# Nanobody mutations at a serine-bearing loop of UreE

One serine in a loop of the target meets four residues of the starting nanobody, through both packing and backbone hydrogen bonds. That target is the urease accessory protein UreE from Roseobacteraceae, possibly a single domain of it.

Target sequence: MVDLISQSVRGAGTWNGAYDQCVLTYEERLLRRKVLRTSQNDKLLVDLPQAISVNHDDAFALTDGRLIRVVAADEDLLQITAPDLLPLVWHIGNRHCPAQIEATRVLIQPDHVIRELMERRGATVTQVFEPFTPEGGAYGHGRTQGHSHGHSHDH

Starting nanobody: QVQLVESGGGLVQAGGSLRLSCAASGRSISHRVMGWFRQAQGKEREFVATISWNGKNTYYTNSVKGRFTISRDDATNTVYLQMNSLKPEDTAIYYCAAIKSPYWEEETTVDDVAYWGQGTQVTVSS

Structure prediction before any mutation:
Amino acid sequence: MVDLISQSVRGAGTWNGAYDQCVLTYEERLLRRKVLRTSQNDKLLVDLPQAISVNHDDAFALTDGRLIRVVAADEDLLQITAPDLLPLVWHIGNRHCPAQIEATRVLIQPDHVIRELMERRGATVTQVFEPFTPEGGAYGHGRTQGHSHGHSHDH
Amino acid sequence: QVQLVESGGGLVQAGGSLRLSCAASGRSISHRVMGWFRQAQGKEREFVATISWNGKNTYYTNSVKGRFTISRDDATNTVYLQMNSLKPEDTAIYYCAAIKSPYWEEETTVDDVAYWGQGTQVTVSS
Repeated sequence: MVDLISQSVRGAGTWNGAYDQCVLTYEERLLRRKVLRTSQNDKLLVDLPQAISVNHDDAFALTDGRLIRVVAADEDLLQITAPDLLPLVWHIGNRHCPAQIEATRVLIQPDHVIRELMERRGATVTQVFEPFTPEGGAYGHGRTQGHSHGHSHDH
Repeated sequence: QVQLVESGGGLVQAGGSLRLSCAASGRSISHRVMGWFRQAQGKEREFVATISWNGKNTYYTNSVKGRFTISRDDATNTVYLQMNSLKPEDTAIYYCAAIKSPYWEEETTVDDVAYWGQGTQVTVSS
């Protein structure tokens, strides 16, 4: 039986006072309906009206009024560095690869095809173990936007 | 990455006290279970204490219960070990540790540690 239920998310910077936390990788932060394990070893049912991407320092708002902090987990990533990153970022984006873009580096999830492409173009690619917070899309809303084409089937 | 730097070690008489500090840098440790381990010369590194991310849970190896207190201050990204009633058998290098698992468990081992500090020497003379 699941005693903790969340049907909404509070944005980072809009809340304080978390009861517990969930530490989640990038893939685990795309949520609609799922049971998560909290750091205190409780079960949390997340049951949102639509699939959304939940961010680091957002909070699940519980039906009982308490909050559960979302923490981006460390995960295996590739770090890409080069004297001229801009063309490389364009190639990564052209392949629809989620990327965390920083002034001096780019992080992506492990992908041997992209790694070989980057190395052939003179980039240095190394493994790191860090949180992953990739860029939102050009048309992104920070949370999932979707259009159903007439029918929904629950899974 | 997280870098952990211990301080506060030194030479102390039996029955005395020391307070160890572990300053973390690079990234926040506010979500991590943190711990202290120690290694006496010629022995394996052993568990001393852990503290949960929110500070509500602590656990100690039997030989230090009642004498040592682990605490944390997330505002300064720091973990502490208050050591009272020190005994010669407490002599060791003390290591700060960040635990891999985000889930609370009482006792941890060296295999559960994601990041180690460099260590600080504590020597207790009789």

Numbering is sequential along each chain, and every mutation is in the nanobody. The serine is target Ser39, whose partners are Trp53 in CDR2 and Pro102, Tyr103 and Trp104 in CDR3. All structures and binding effects here are computed, and no design was made or tested. Each step starts from, and is compared with, the best design so far.

## 1. p.Pro102Phe + p.Tyr115Gly

In CDR3, Pro102 rests against target Val23 and makes a backbone hydrogen bond to Ser39, while Tyr115 hydrogen-bonds to target Asp74. The pair is predicted to weaken binding greatly. Phe102 keeps the proline's contacts, but Gly115 has no stable partner, and nanobody Arg32 loses its salt bridge to Asp74. Either mutation could be responsible.

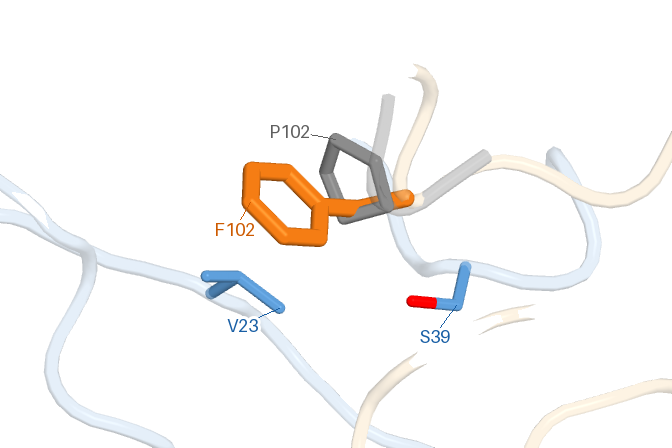
Close-up of p.Pro102Phe, with the old side chain in gray, the new one in orange, and target Val23 and Ser39 in blue. Here and below, any dashes link polar atoms that lie close in one sampled model; the discussion ignores those that don't recur across predictions.

## 2. p.Pro102Thr

Pro102, the neighbor of target Val23 and Ser39, now changes alone. Predicted affinity is lower. Threonine preserves the same contacts, so the loss may reflect the proline ring's ability to restrain the CDR3 backbone.

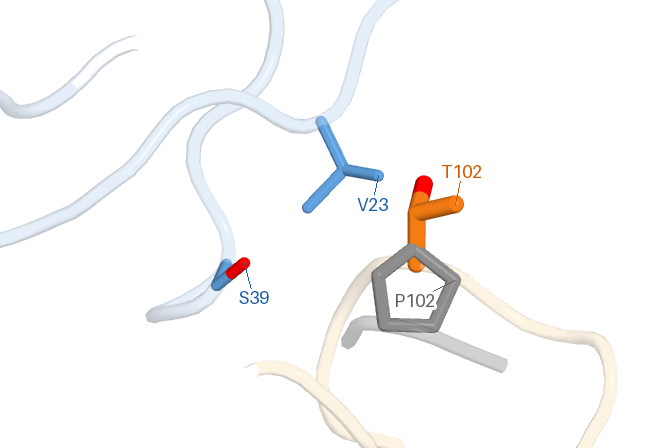
The p.Pro102Thr mutation beside target Val23 and Ser39.

## 3. p.Trp53Ile

Trp53 lies across target Gln21, Ser39 and Gln40. With isoleucine, the predicted effect is strongly negative, and the complex cannot be modelled reliably. A compact, branched side chain probably cannot cover the surface that the flat indole spans.

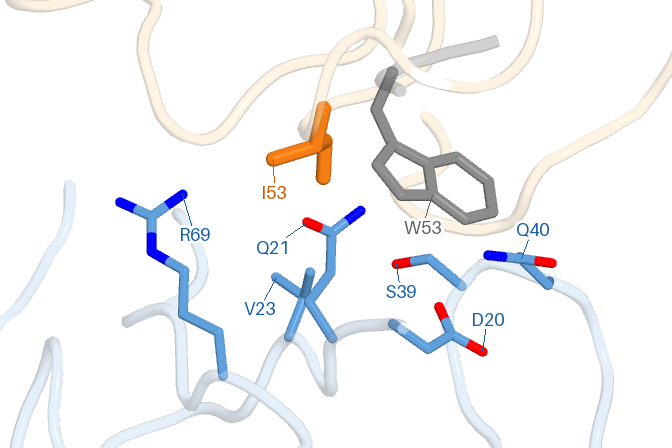
The p.Trp53Ile mutation among target Asp20, Gln21, Val23, Ser39, Gln40 and Arg69.

## 4. p.Tyr103His

Tyr103 lies along target Arg37, Thr38 and Ser39. Histidine leaves predicted affinity about the same and is not carried forward. It still leans on Arg37 and adds a hydrogen bond to the Thr38 backbone, perhaps offsetting its reduced packing.

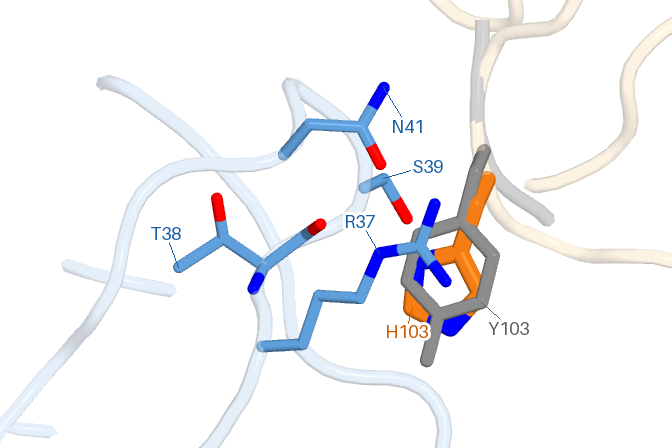
The p.Tyr103His mutation with target Arg37, Thr38, Ser39 and Asn41.

## 5. p.Tyr103Phe + p.Tyr115Gln

These mutations remove the hydroxyl from the ring against target Arg37, Thr38 and Ser39, and replace the tyrosine bonded to target Asp74. The variant is predicted to bind more tightly and becomes the best design so far. Phe103 retains the packing, Gln115 makes no lasting contact, and nanobody Arg32 releases Asp74. Those lost links therefore appear dispensable, but the contacts do not explain the gain, and neither mutation can be credited alone.

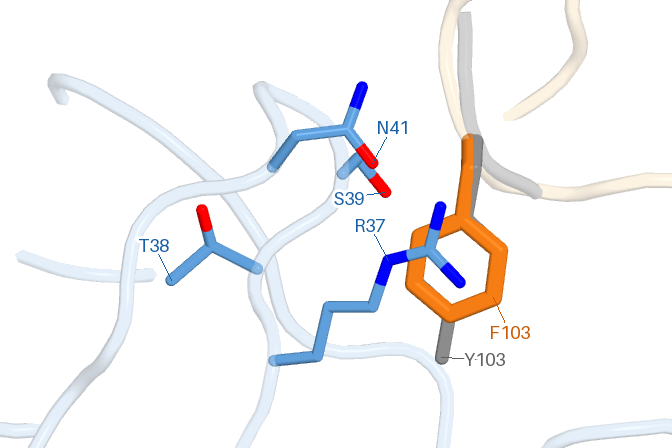
The p.Tyr103Phe mutation with target Arg37, Thr38, Ser39 and Asn41.

## 6. p.His31Asn + p.Phe103Tyr

His31 in CDR1 touches target Val71 and forms a backbone hydrogen bond to Gln21; Phe103 covers target Arg37 to Ser39. Predicted affinity is much lower. Both replacements keep these contacts, although nanobody Trp53 slips off target Gln40. The restored hydroxyl, the lost imidazole or both could be the cause.

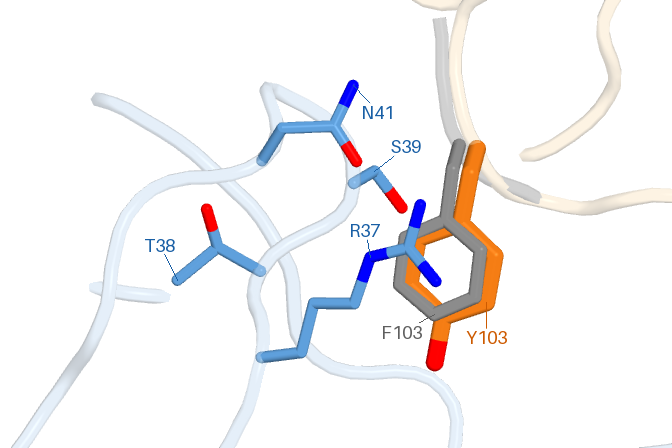
The p.Phe103Tyr mutation near target Arg37, Thr38, Ser39 and Asn41.

## 7. p.Pro102Leu + p.Trp104Tyr

Pro102 contacts target Val23 and Ser39. Trp104 pairs backbone to backbone with that serine and also makes a backbone hydrogen bond to target Asn41. Changing both is predicted to weaken binding severely, and no dependable binding arrangement emerges. Together they may unsettle the CDR3 segment that follows the target loop.

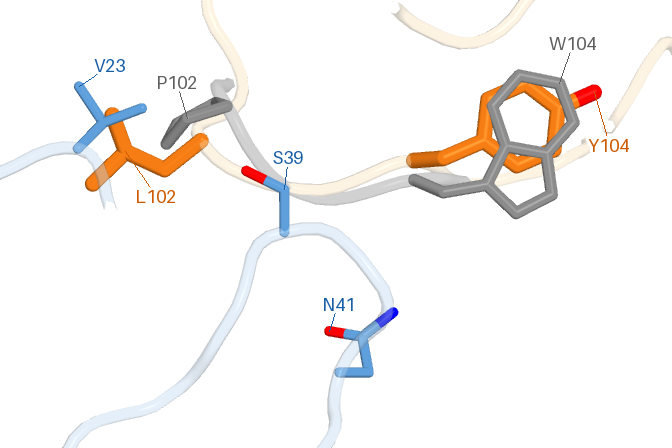
The p.Pro102Leu + p.Trp104Tyr variant laid onto the earlier design's pose, with target Val23, Ser39 and Asn41.

## 8. p.Asn54Gln

Asn54 in CDR2 only grazes target Tyr19 and Gln40. With the longer amide, the nanobody is predicted to bind more weakly. Gln54 brushes target Ala18, and neighboring Trp53 moves from target Ser39 and Gln40 to Ala18 and Tyr19. Nanobody Arg27 gains a salt bridge to target Glu130, which apparently does not compensate.

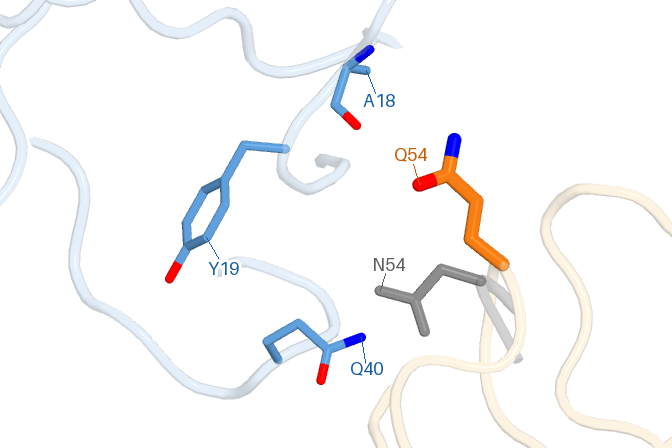
The p.Asn54Gln mutation beside target Ala18, Tyr19 and Gln40.

## 9. p.Asn54Leu

Leucine replaces the same asparagine at the fringe of target Tyr19 and Gln40. The predicted effect is negative. Leu54 also just reaches target Ala18, but Trp53 keeps its contacts, so its displacement cannot explain both losses. Asparagine may instead suit the shape of the CDR2 turn.

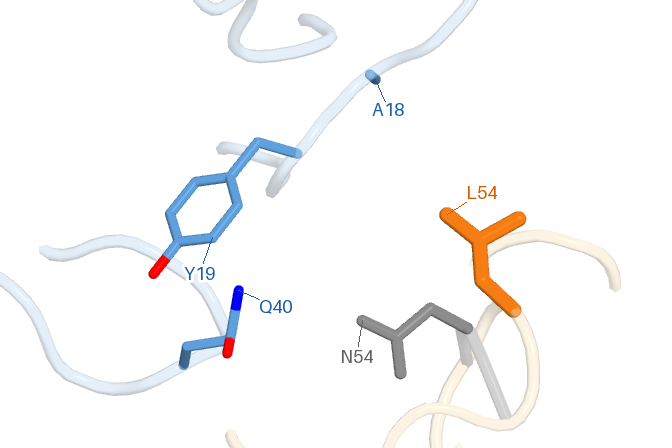
The p.Asn54Leu mutation beside target Ala18, Tyr19 and Gln40.

## 10. p.Phe103Leu

An aliphatic side chain replaces the ring that lies on target Arg37, Thr38 and Ser39. Predicted affinity is far lower, and the nanobody's placement becomes uncertain. Hydrophobicity alone seems insufficient, possibly because a flat face fits better along the arginine and the adjoining backbone.

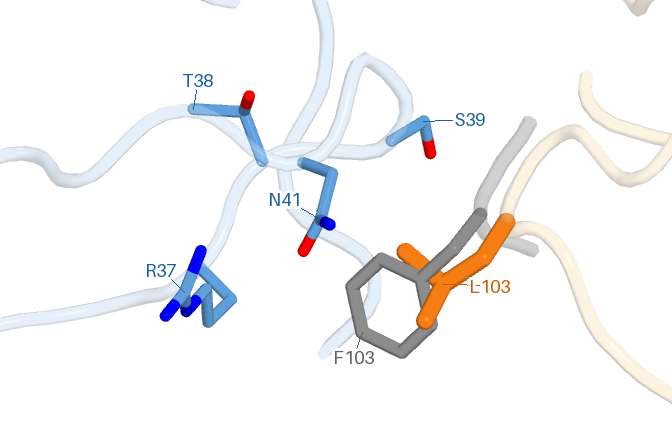
The p.Phe103Leu mutation with target Arg37, Thr38, Ser39 and Asn41.

## 11. p.Ser30Asp

Ser30 in CDR1 hydrogen-bonds to target Arg69. Aspartate is predicted to strengthen binding and joins the best design so far. The hydrogen bond becomes a salt bridge, and the likely benefit is a negative charge placed directly against the positive guanidinium.

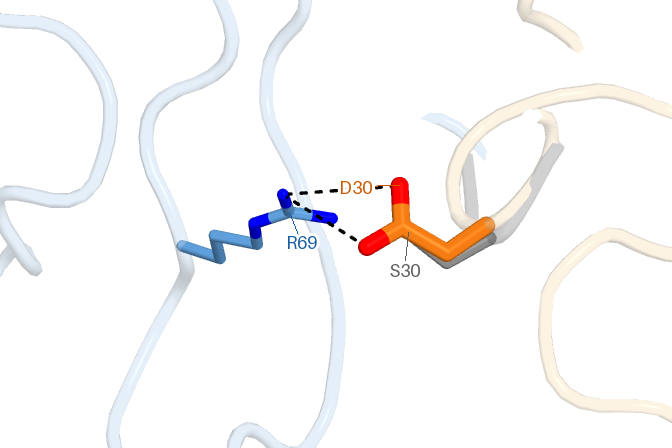
The p.Ser30Asp mutation facing target Arg69.

## 12. p.Phe103His

Histidine is tried again over target Arg37, Thr38 and Ser39, this time replacing phenylalanine. The variant is predicted to bind far more weakly. His103 holds no consistent contact, and a salt bridge that the best design so far makes from its Glu105 to target Arg37 disappears, although nanobody Arg32 regains target Asp74. Histidine matched tyrosine in step 4, so its fit may depend on the rest of the design, and the comparison is now more demanding.

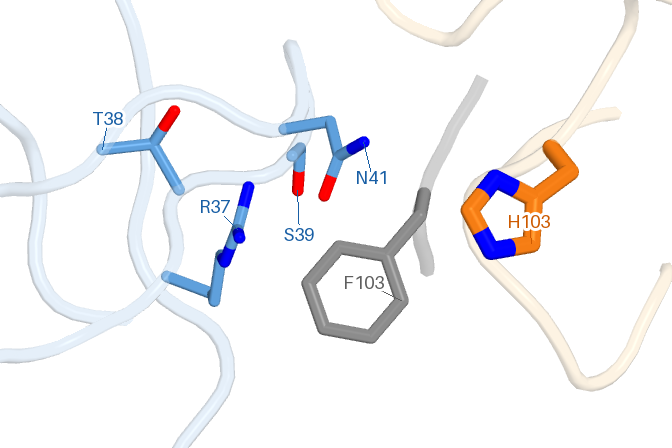
The p.Phe103His mutation with target Arg37, Thr38, Ser39 and Asn41.

## 13. p.Asp30Gln + p.Pro102Thr

Asp30 pairs with target Arg69, and Pro102 sits against target Val23 and Ser39. The predicted effect of replacing both is strongly negative, with no trustworthy model of the complex. Thr102 was already unfavorable alone, and removing the charge at position 30 plausibly adds to the cost.

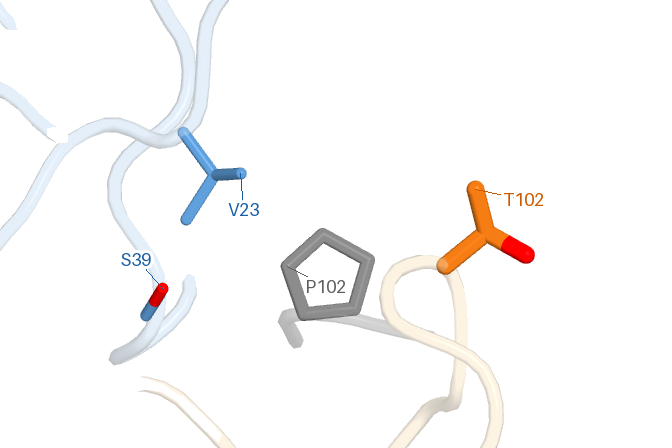
The p.Pro102Thr mutation near target Val23 and Ser39, with the variant laid onto the earlier design's pose.

## 14. p.Trp53Phe + p.Pro102Asp

Both original residues border target Ser39, with Trp53 also reaching Gln21 and Gln40, and Pro102 reaching Val23. The combination is predicted to weaken binding sharply, leaving the binding geometry unresolved. A carboxylate would poorly suit the nonpolar valine, but the smaller ring may also contribute.

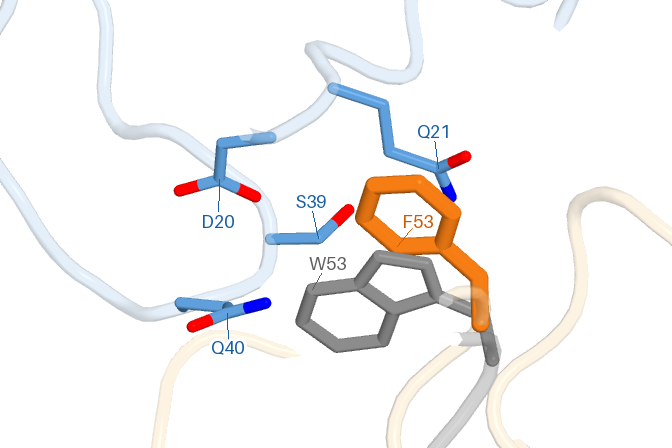
The p.Trp53Phe mutation among target Asp20, Gln21, Ser39 and Gln40.

## 15. p.Trp53Asn + p.Asn54Lys

Trp53 spans target Gln21, Ser39 and Gln40, while Asn54 skims target Tyr19 and Gln40. Predicted affinity is much lower for this variant. Asn53 touches and hydrogen-bonds to Gln21 alone, Lys54 scarcely meets target Ala18, and nanobody Glu105 loses target Arg37. A local polar bond seems a poor substitute for broad packing, though the lysine may share responsibility.

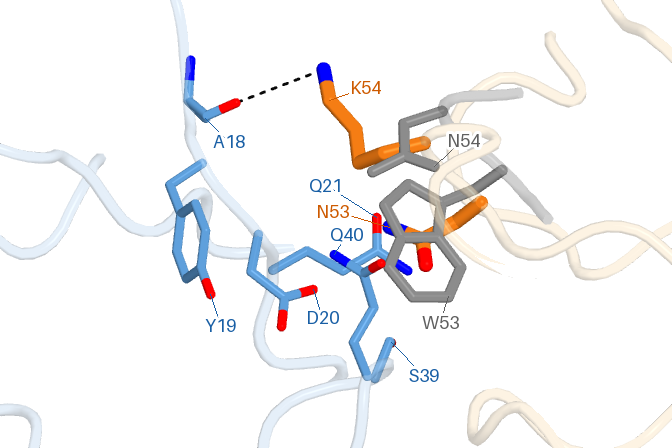
The p.Trp53Asn + p.Asn54Lys mutations with target Ala18, Tyr19, Asp20, Gln21, Ser39 and Gln40.

## 16. p.Trp104Tyr

Trp104, hydrogen-bonded to target Ser39 and Asn41, changes alone. The nanobody is predicted to bind more weakly. Tyr104 makes only glancing contact with both, and the bridge from nanobody Glu105 to target Arg37 is lost, while that from nanobody Arg32 to target Asp74 returns. The indole may help position the backbone for its hydrogen bonds.

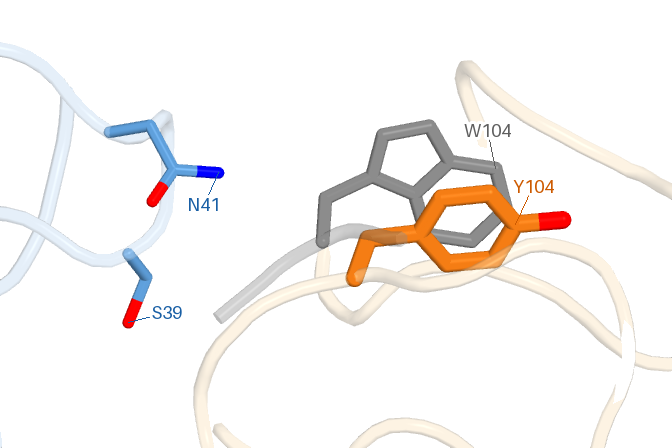
The p.Trp104Tyr mutation beside target Ser39 and Asn41.

## 17. p.Pro102Leu

Leucine alone replaces the proline next to target Val23 and Ser39. The predicted effect is large and negative. Leu102 keeps both contacts, but nanobody Glu105 parts from target Arg37. As with threonine, this suggests that proline matters for loop shape as well as for what it touches.

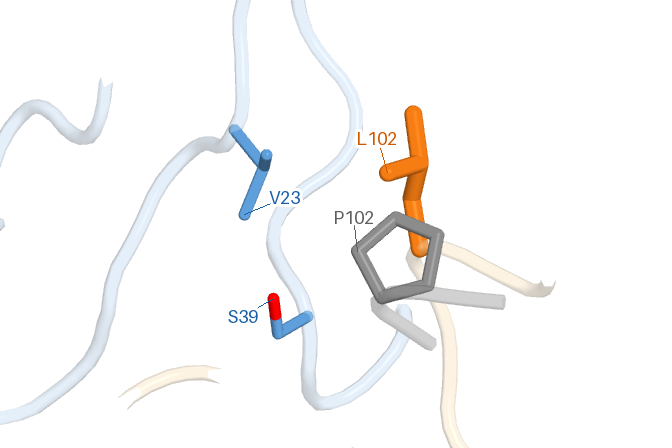
The p.Pro102Leu mutation beside target Val23 and Ser39.

## What the predictions favor at this site

The best design overall carries p.Ser30Asp + p.Tyr103Phe + p.Tyr115Gln. It is predicted to bind more tightly than the starting nanobody, and its interface is modelled with confidence.

Final nanobody: QVQLVESGGGLVQAGGSLRLSCAASGRSIDHRVMGWFRQAQGKEREFVATISWNGKNTYYTNSVKGRFTISRDDATNTVYLQMNSLKPEDTAIYYCAAIKSPFWEEETTVDDVAQWGQGTQVTVSS

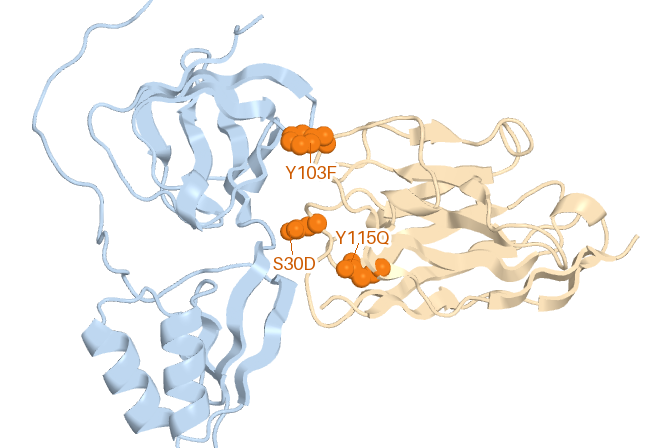
The whole final complex, with the target in pale blue, the nanobody in pale orange, and side chains that differ from the start as orange spheres.

Around target Ser39, the predictions favor a proline at nanobody position 102 against target Val23, a phenylalanine at 103 along target Arg37 to Ser39, and a tryptophan at 104 with backbone hydrogen bonds to target Ser39 and Asn41. In CDR2, they favor the broad ring of Trp53 across target Gln21, Ser39 and Gln40, with Asn54 beside it.

Complementary charges complete the interface. An aspartate at 30 suits target Arg69, while nanobody Glu105 pairs with target Arg37 and nanobody Arg27 with target Asp74, although neither of these last two was mutated. Nanobody His31 contacts target Gln21 and Val71 but was never changed alone. The links from nanobody Arg32 and Tyr115 to target Asp74 appear optional.

The predictions argue against replacing Pro102, shrinking either tryptophan, exchanging Phe103 for leucine or histidine, or placing a larger side chain at 54, even when the replacement keeps the old contacts or adds a new one.